Reshaping a nanobody against a probable zinc-binding domain

The target is a bacterial protein with a probable zinc-binding domain.

Target: MESRFEPRVLICSECHEEFAFTVAAQQYFAERGYTEDPKRCKACHMRYKKSQRDQHHPEPVAQNSSDPE

Starting nanobody: QVQLVESGGGSVQAGGSLRLSCAASGSSIRDELMGWYRQAPGKQRELVAAIDVNGKEKYADFVKGRFTISRDNAKNTVYLQMNSLKPEDTAVYYCKATRLSADGPGELLHYWGQGTQVTVSS

Structure prediction before any mutation:
């Protein structure tokens, strides 16, 4: 059965701005097996991804010592 | 070119209820994201509730279950049922329609109503 994507308008859960769930984005979701609509617009999604990366970045525990690194 | 007309606003006492209506003309709302926004004096306009083409509802945190958005595509109308009203809900309430532009991928067109006043007395 052939899937047919149509662009849709959604509301971002973070900034509450309207955004398009484009055909390209829907194809990307399908390729990765994502079954739910995106919760965030592109801009808020990018901030969310950066936030997750920053949580995983090793940060010196400067509050414990003055490490030279 | 959608034209939106809000109605149902007015004055009520705290704890009361109002039902706002947004009648659309010029095109069907079937393919549009519909929303209610409000603006109190000296404040920025803020989202109250939205309902997408699939009927999925979103609410601002301050709503806390007191308001319900709904759409009736056959009547080309969107509603906001407002219960347990508080003085802080006093504002002009605006209906908004958002659709995809035919001219470019991901471009949106926005249409606003002129607003209806809601006043909640303590």
């Amino acid at each position: 059965m052939e899937s047919r994507f149509e662009p849709r308008v959604l509301i971002c859960s973070e900034c509450h701005e309207e955004f398009a769930f484009t055909v390209a984005a829907q194809q990307y979701f399908a390729e990765r097996g994502y079954t739910e609509d995106p919760k965030r617009c592109k801009a808020c999604h990018m901030r969310y991804k950066k936030s997750q990366r920053d949580q995983h970045h090793p940060e010196p525990v400067a509050q414990n010592s003055s490490d030279p690194e | 070119q959608v034209q939106l007309v809000e109605s149902g606003g007015g004055s009520v006492q705290a704890g009361g209820s109002l039902r706002l209506s947004c009648a659309a003309s010029g095109s069907s709302i079937r393919d549009e994201l519909m929303g209610w926004y409000r603006q109190a004096p000296g404040k920025q306009r803020e989202l109250v509730a939205a309902i997408d083409v699939n009927g999925k509802e979103k609410y601002a945190d301050f709503v806390k279950g007191r308001f319900t958005i709904s759409r009736d595509n056959a009547k080309n109308t969107v509603y906001l049922q407002m219960n347990s009203l508080k003085p802080e809900d006093t504002a002009v309430y605006y209906c908004k329609a958002t659709r995809l532009s035919a001219d470019g991928p991901g471009e949106l067109l926005h249409y606003w109503g002129q607003g209806t006043q809601v006043t909640v007395s303590s």

Numbering runs sequentially along each chain, not by an antibody scheme. The starting binder lies across the target's Arg8 to Ile11 strand, with binder Leu33 against Val9, Leu10 and Ile11. Binder Tyr37, Lys96 and Thr98 make polar contacts with target Glu18. All structures and binding changes here are computed, and none is confirmed by measurement.

Changes are always in the binder, and the residues they touch are the target's. Each mutant is built from and compared with the baseline, the best design so far.

1. Problem: Leu33Arg alters the CDR1 contact with Val9, Leu10 and Ile11. Asn54Thr, Gly106Ala and Leu108Ser replace residues that graze Arg8, graze Ala20 and Thr22, and pack against Glu18 and Phe19, respectively. How does binding compare? Solution: It is predicted to be far worse, with no reliable pose. Swapping two interface leucines for polar residues probably costs hydrophobic contact.

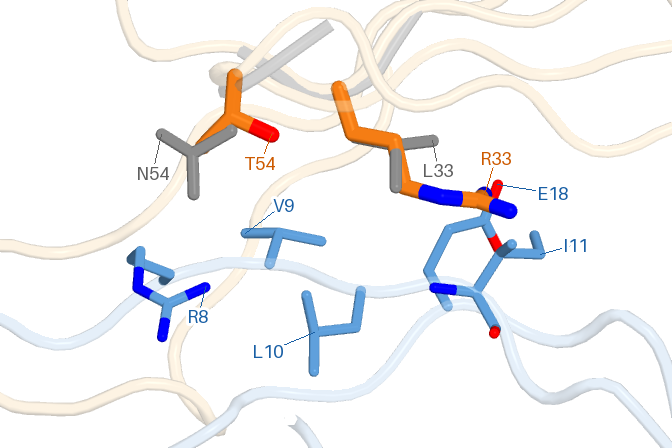
Leu33Arg and Asn54Thr overlaid on the earlier pose near Arg8 to Ile11, with old side chains gray, new ones orange and target residues blue. Only one of the repeated predictions is pictured each time, with dashes for its possible hydrogen bonds; the discussion ignores those that don't recur across predictions.

2. Problem: Asp31Tyr (CDR1) and Ala102Lys (CDR3) replace residues with no lasting contact, while Val53Ser (CDR2) replaces one resting on Arg8. Is this mutant worse? Solution: No, it is predicted to be better and becomes the baseline. Tyr31 packs against Glu6 and Arg8, Lys102 meets Pro7 and forms a salt bridge with Glu6, and Ser53 grazes Arg8 and Leu10. The binder shifts, letting its Asp52 hydrogen-bond to Ile11's backbone. The added aromatic surface and charge pairing may both help.

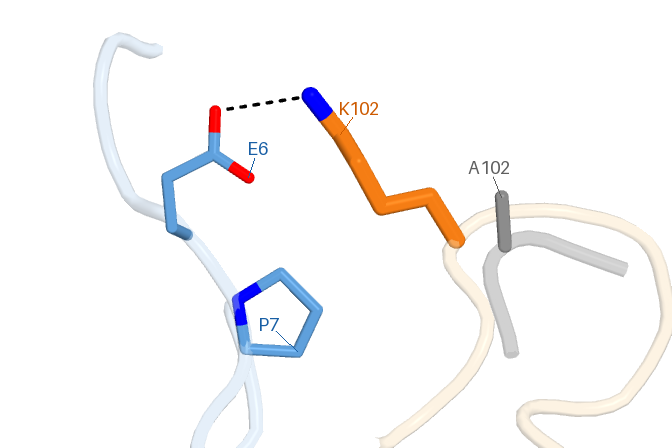
Ala102Lys beside Glu6 and Pro7, with the old binder overlaid on the new pose.

3. Problem: Tyr31Asn removes the ring on Glu6 and Arg8, Asp52Tyr replaces the contact with Leu10 and Ile11, and Leu108Phe enlarges a residue skimming Val9. Does this improve binding? Solution: No, predicted binding falls and the placement is uncertain. Losing both the ring and Asp52's hydrogen bond is a plausible cause.

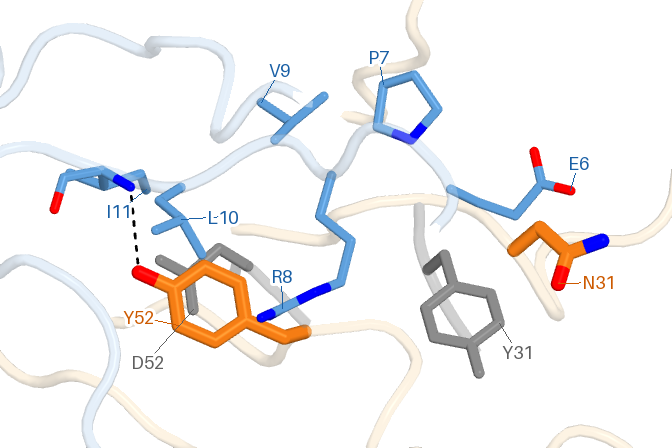
Asp52Tyr and Tyr31Asn with target residues Glu6 to Ile11.

4. Problem: Tyr31His and Asp52Thr change those same contacts, and Ser53Asp adds charge near Arg8 and Leu10. How does the binder compare? Solution: It is expected to bind far worse, and no dependable pose emerges. Histidine's smaller ring and threonine's branched, neutral side chain may be poor substitutes.

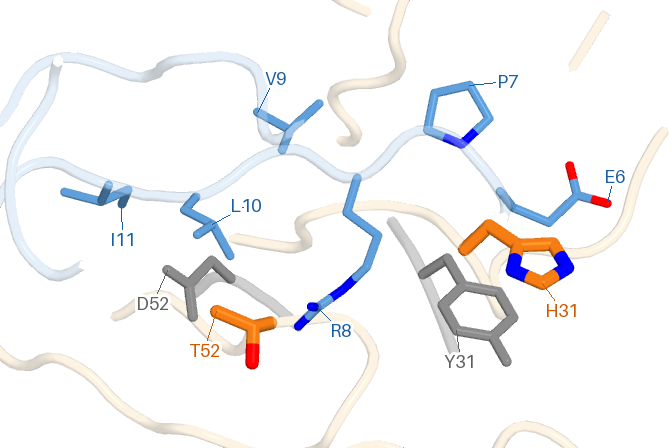
Asp52Thr and Tyr31His with target residues Glu6 to Ile11.

5. Problem: Tyr31Asp and Asp52Pro again alter the contacts along Glu6 to Ile11. Glu57Ser replaces a residue brushing Ile11, and Leu100Val shortens one on Pro7. Is the mutant worse? Solution: Yes, the prediction is worse. In a shifted pose Val100 keeps Pro7, but Asp31 and Ser57 hold nothing steadily. Pro52 only grazes Val9 and cannot supply aspartate's side-chain hydrogen bond, which likely contributes.

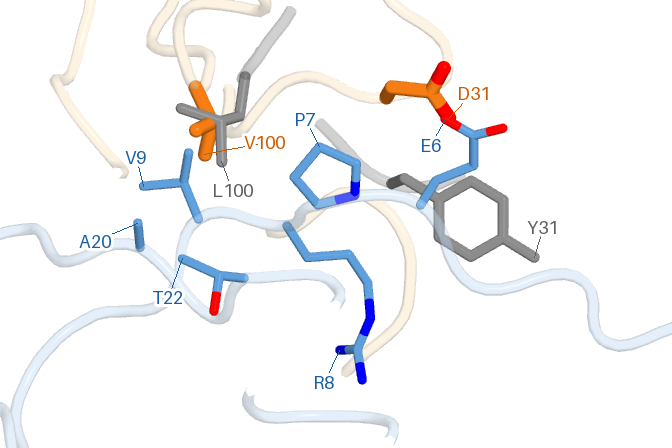
Leu100Val and Tyr31Asp near Glu6, Pro7, Arg8 and Val9.

6. Problem: Leu33Met changes the residue against Val9, Ile11 and Glu18, and Ser53Asp the one near Arg8 and Leu10. Does binding go up? Solution: No, computed binding drops sharply, without a trustworthy pose. Methionine may be too long here, or aspartate may sit badly beside the binder's own Asp52.

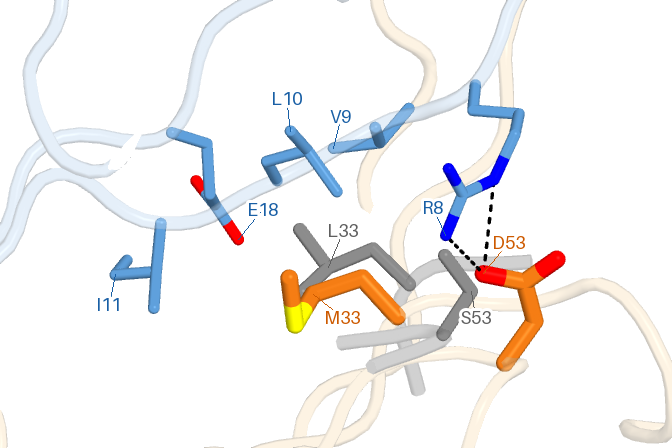
Leu33Met and Ser53Asp near Arg8 to Ile11 and Glu18.

7. Problem: Ile51Met and Asp52Tyr change CDR2 residues at Ile11. Asn54Arg replaces hydrogen bonds to target Arg8 and Asp37, and Lys58Arg alters contacts with Ile11 and His16. How does this mutant fare? Solution: It is predicted to bind far worse and cannot be placed with confidence. Larger side chains may crowd the loop, and Arg54 could repel Arg8.

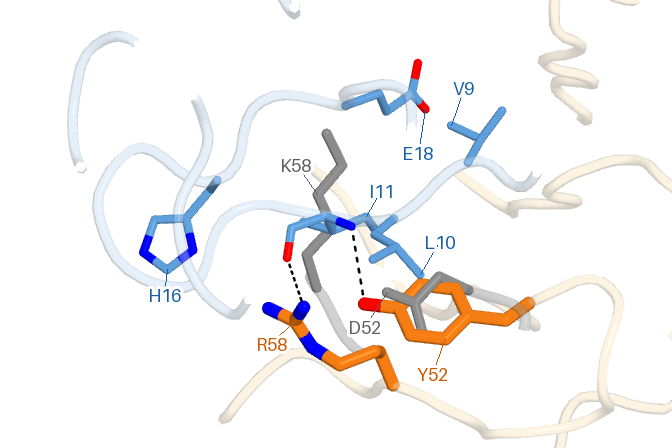
Asp52Tyr and Lys58Arg near Leu10, Ile11 and His16.

8. Problem: Asp52Val and Ser53Leu put hydrophobic groups where the binder meets Arg8, Leu10 and Ile11, while Leu100Ile reshapes the Pro7 contact. Is binding worse? Solution: Yes, far worse by prediction, with no settled pose. Although this strand is largely hydrophobic, its backbone may need a polar partner.

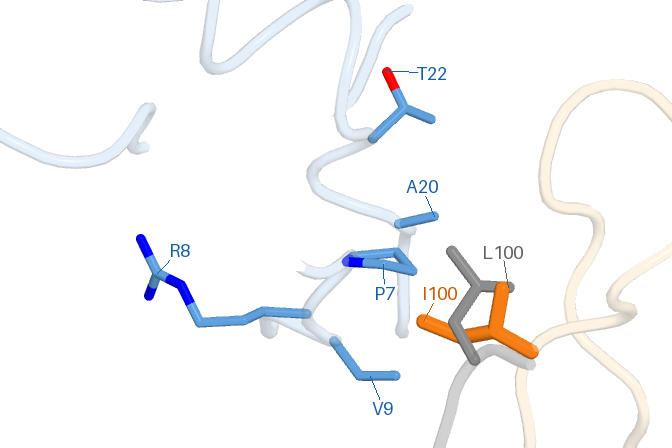
Leu100Ile near Pro7, Val9 and Ala20.

9. Problem: Tyr31Val shrinks the residue on Glu6 and Arg8, and Leu33Val the one on Val9, Ile11 and Glu18. Does this help? Solution: No, modelled binding is far weaker and the pose is unresolved. Valine probably cannot cover what the tyrosine ring does, and its branching may not suit position 33.

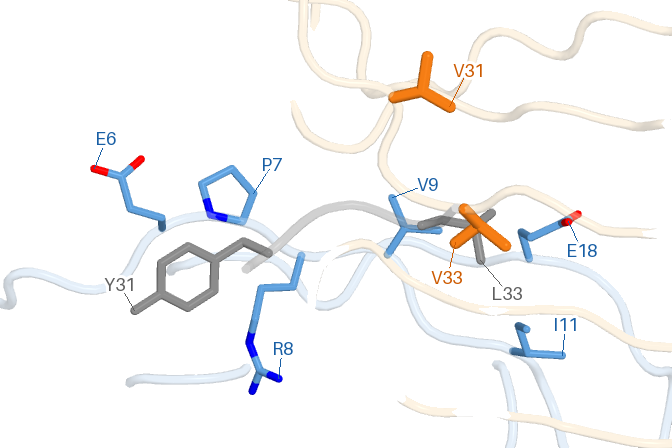
Leu33Val and Tyr31Val near Glu6, Arg8, Val9 and Ile11.

10. Problem: Leu33Gln, Asp52Tyr and Lys58Asn replace three residues touching Ile11, the last also bonded to His16's backbone. Leu100Val trims the Pro7 contact. How does binding compare? Solution: It is predicted to be far worse, and no convincing pose appears. Disturbing so much around Ile11 is a likely cause.

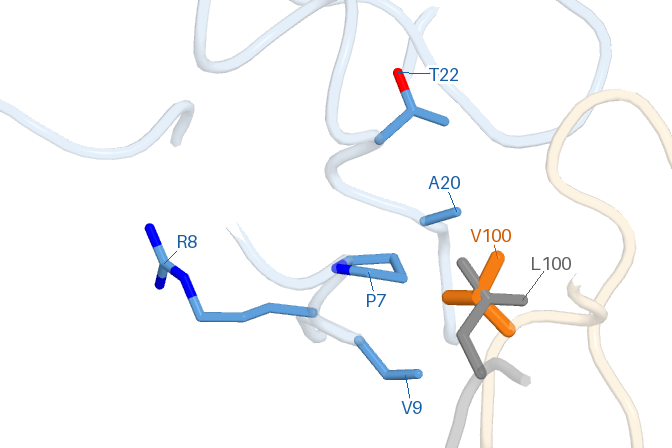
Leu100Val near Pro7, Val9 and Ala20.

11. Problem: Asn54Lys replaces the hydrogen bonds to target Arg8 and Asp37, and Arg99Met changes a CDR3 residue brushing Val9. Is this mutant worse? Solution: Yes, it is expected to be worse. Lys54 only grazes Glu6, Met99 has no stable partner, and the binder moves, losing its Tyr31 packing and Asp52 hydrogen bond. A positive charge may be unwelcome near Arg8.

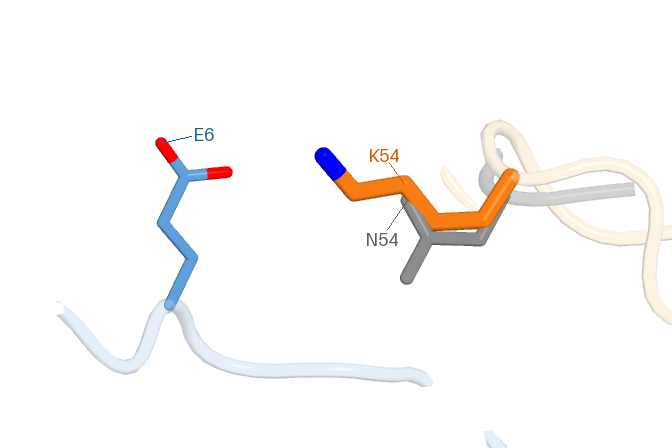
Asn54Lys near Glu6, with the old binder overlaid on the new pose.

12. Problem: Tyr31Lys replaces the ring on Glu6 and Arg8, and Lys56Arg a residue on Ile11 and Ser13. Ser101Asp alters a light touch on Pro7, and Pro105Leu a position without steady contact. Does binding improve? Solution: No, it is predicted to worsen. Arg56 bonds to Ile11's backbone, but Asp101 and Leu105 find no partner. Lys31 keeps only Arg8, and binder Lys102 stops packing on Glu6 and Pro7, so a looser hold there may be responsible.

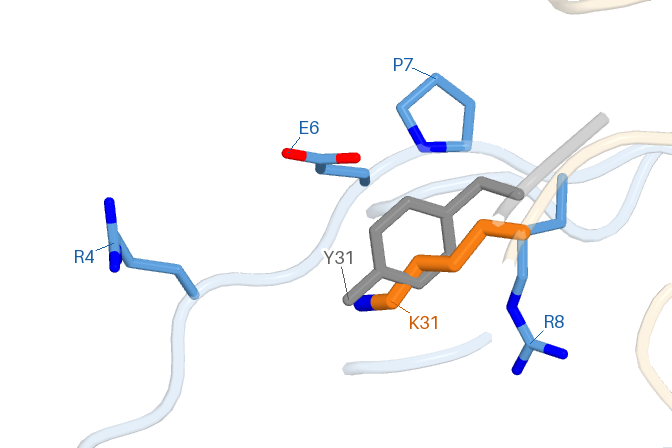
Tyr31Lys near Arg4, Glu6, Pro7 and Arg8.

13. Problem: Lys56Arg and Lys58Tyr change CDR2 contacts with Ile11, Ser13 and His16, while Arg99Glu reverses a charge near Val9. How does the binder compare? Solution: Predicted binding is worse, with no reliable placement to explain it. One possibility is that Glu99 adds negative charge to a loop facing acidic Glu6 and Glu18.

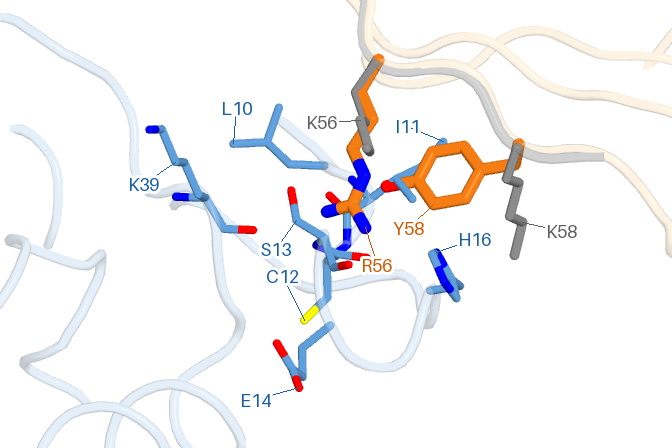
Lys58Tyr and Lys56Arg overlaid on the earlier pose near Ile11, Ser13 and His16.

14. Problem: Ser53Asn changes a light contact with Arg8 and Leu10, and Lys56Ala strips one with Ile11 and Ser13. Thr98Trp adds bulk near Val9, and Lys102Leu removes the salt bridge to Glu6. Is the mutant worse? Solution: Yes, it is computed to be far worse, and its pose is undetermined. Tryptophan crowding and the lost charge pair are both suspects.

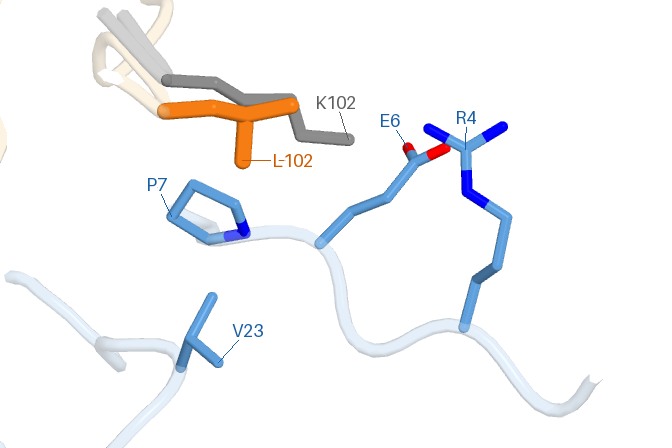
Lys102Leu near Arg4, Glu6 and Pro7.

15. Problem: Asp52Arg reverses the charge at Leu10 and Ile11, and Lys58Phe puts a ring at the Ile11 and His16 contact. Does this strengthen binding? Solution: No, the model has it binding worse. Phe58 packs against Ile11, Ser13 and His16. Arg52 pairs with target Asp37 but also approaches Arg8, and that repulsion may drive the shift that costs binder Tyr31 its packing.

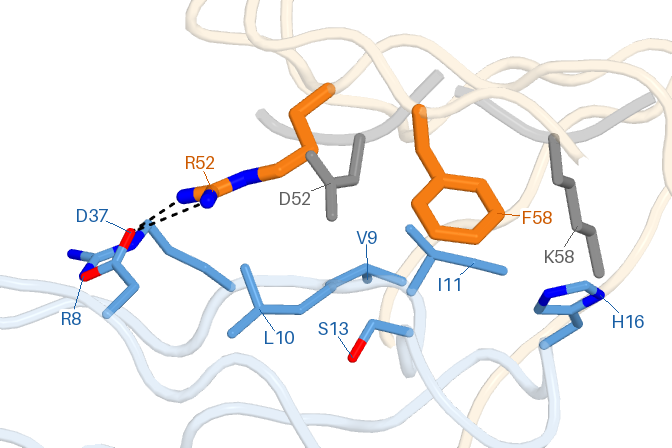
Asp52Arg and Lys58Phe near Arg8, Ile11, His16 and Asp37.

16. Problem: Ala50Leu enlarges a residue skimming Ile11, Lys56Tyr replaces one on Ile11 and Ser13, and Leu100Arg charges the Pro7 contact. How does this mutant compare? Solution: It is predicted to bind far worse, without a credible pose. The interface may lack room, and Arg100 could lie unfavorably near Arg8.

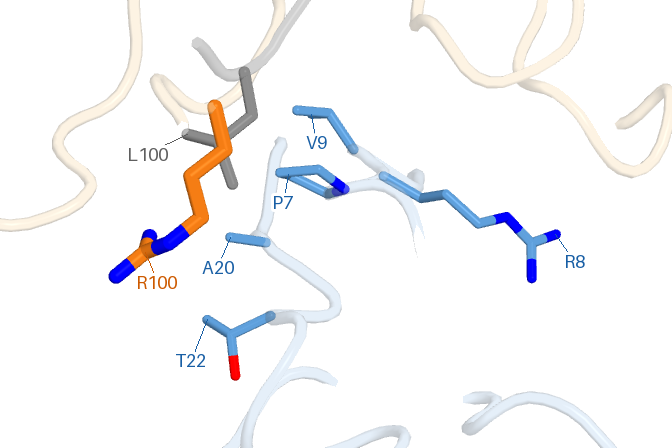
Leu100Arg near Pro7, Arg8 and Val9.

17. Problem: Tyr31Phe drops the hydroxyl from the ring on Glu6 and Arg8. Ser53Asp adds charge near Arg8 and Leu10, and Asn54Phe removes the hydrogen bonds to target Arg8 and Asp37. Is binding worse? Solution: Yes, according to the prediction. The pose shifts, Phe54 rests on Arg8, and Phe31 and Asp53 disengage. Binder Asp52 also loses its hold, suggesting that these contacts depend on one another.

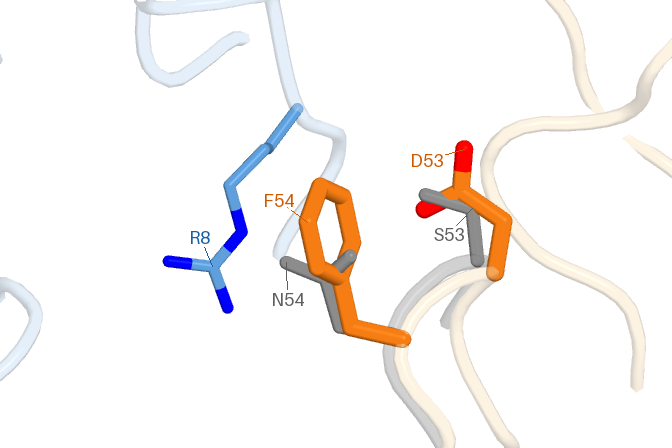
Asn54Phe and Ser53Asp near Arg8, with the old binder overlaid on the new pose.

18. Problem: Leu33Ala shrinks the residue on Val9, Ile11 and Glu18. Lys56Arg and Lys58Tyr alter contacts with Ile11, Ser13 and His16, and Arg99Met neutralizes a residue brushing Val9. Does binding go up? Solution: Yes, predicted binding improves, making this the baseline. Ala33 keeps Val9 and Glu18, Arg56 bonds to Ile11's backbone, Tyr58 packs on His16 and Met99 grazes Val9. Binder Tyr31 and Ser53 gain backbone hydrogen bonds with Val9, perhaps because alanine allows a closer approach. Only positions 33 and 99 differ from mutant 13, so one or both account for the reversal.

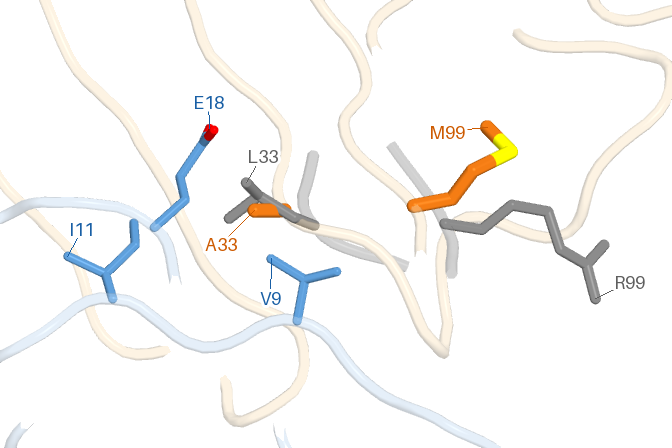
Leu33Ala and Arg99Met near Val9, Ile11 and Glu18.

19. Problem: Glu32Leu changes a CDR1 residue grazing Val9, and Leu100Ala shortens a CDR3 residue now against Pro7 and Ala20. How does the binder compare? Solution: It is predicted to bind better, and both changes are kept. Leu32 still only brushes Val9, Ala100 lightly touches Pro7 to Val9 and Ala20, and binder Leu108 gains packing on Phe19 and Ala20. Less bulk may let CDR3 settle, though neither change is tested alone.

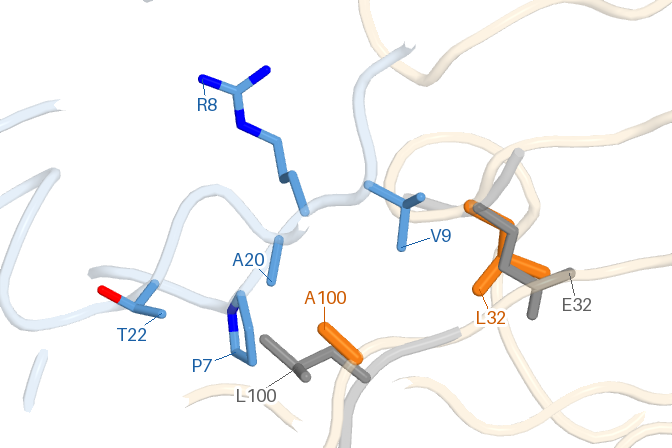
Leu100Ala and Glu32Leu near Pro7, Arg8, Val9 and Ala20.

Mutant 19 is the best overall and carries the changes from mutants 2, 18 and 19. It is predicted to bind far better than the starting design, with moderate confidence in the interface.

Final nanobody: QVQLVESGGGSVQAGGSLRLSCAASGSSIRYLAMGWYRQAPGKQRELVAAIDSNGREYYADFVKGRFTISRDNAKNTVYLQMNSLKPEDTAVYYCKATMASKDGPGELLHYWGQGTQVTVSS

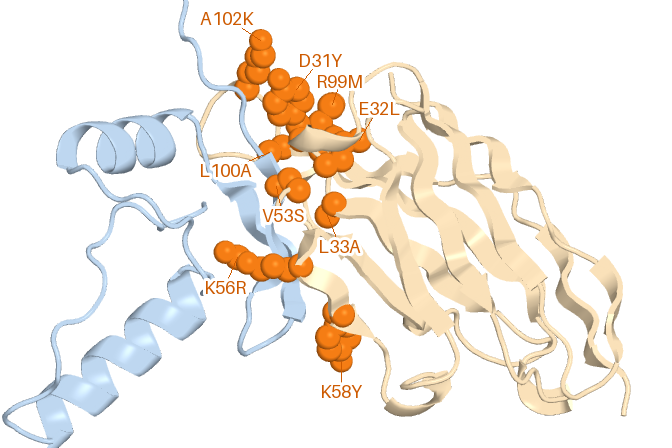
The final complex, with the target pale blue, the binder pale orange and side chains that differ from the start as orange spheres.

The predictions favor a binder that fits closely along the target's Glu6 to Ile11 stretch and hydrogen-bonds to its backbone. On the binder, that means tyrosine at 31 against Glu6 and Arg8, and short polar residues in CDR2: Asp52 for Ile11's backbone, Ser53 for Val9's, and Asn54 for target Arg8 and Asp37. Binder Lys102 and Lys96 pair with Glu6 and Glu18, while Thr98, Tyr58 and Leu108 cover Val9, His16 and Glu18 to Ala20. Alanines at 33 and 100 appear to leave useful room.

The predictions disfavor replacing Tyr31 or Asp52, putting aspartate at 53, and adding bulk or positive charge at 52 to 54 near target Arg8. Because every mutant combines changes, these preferences are inferences from patterns across mutants.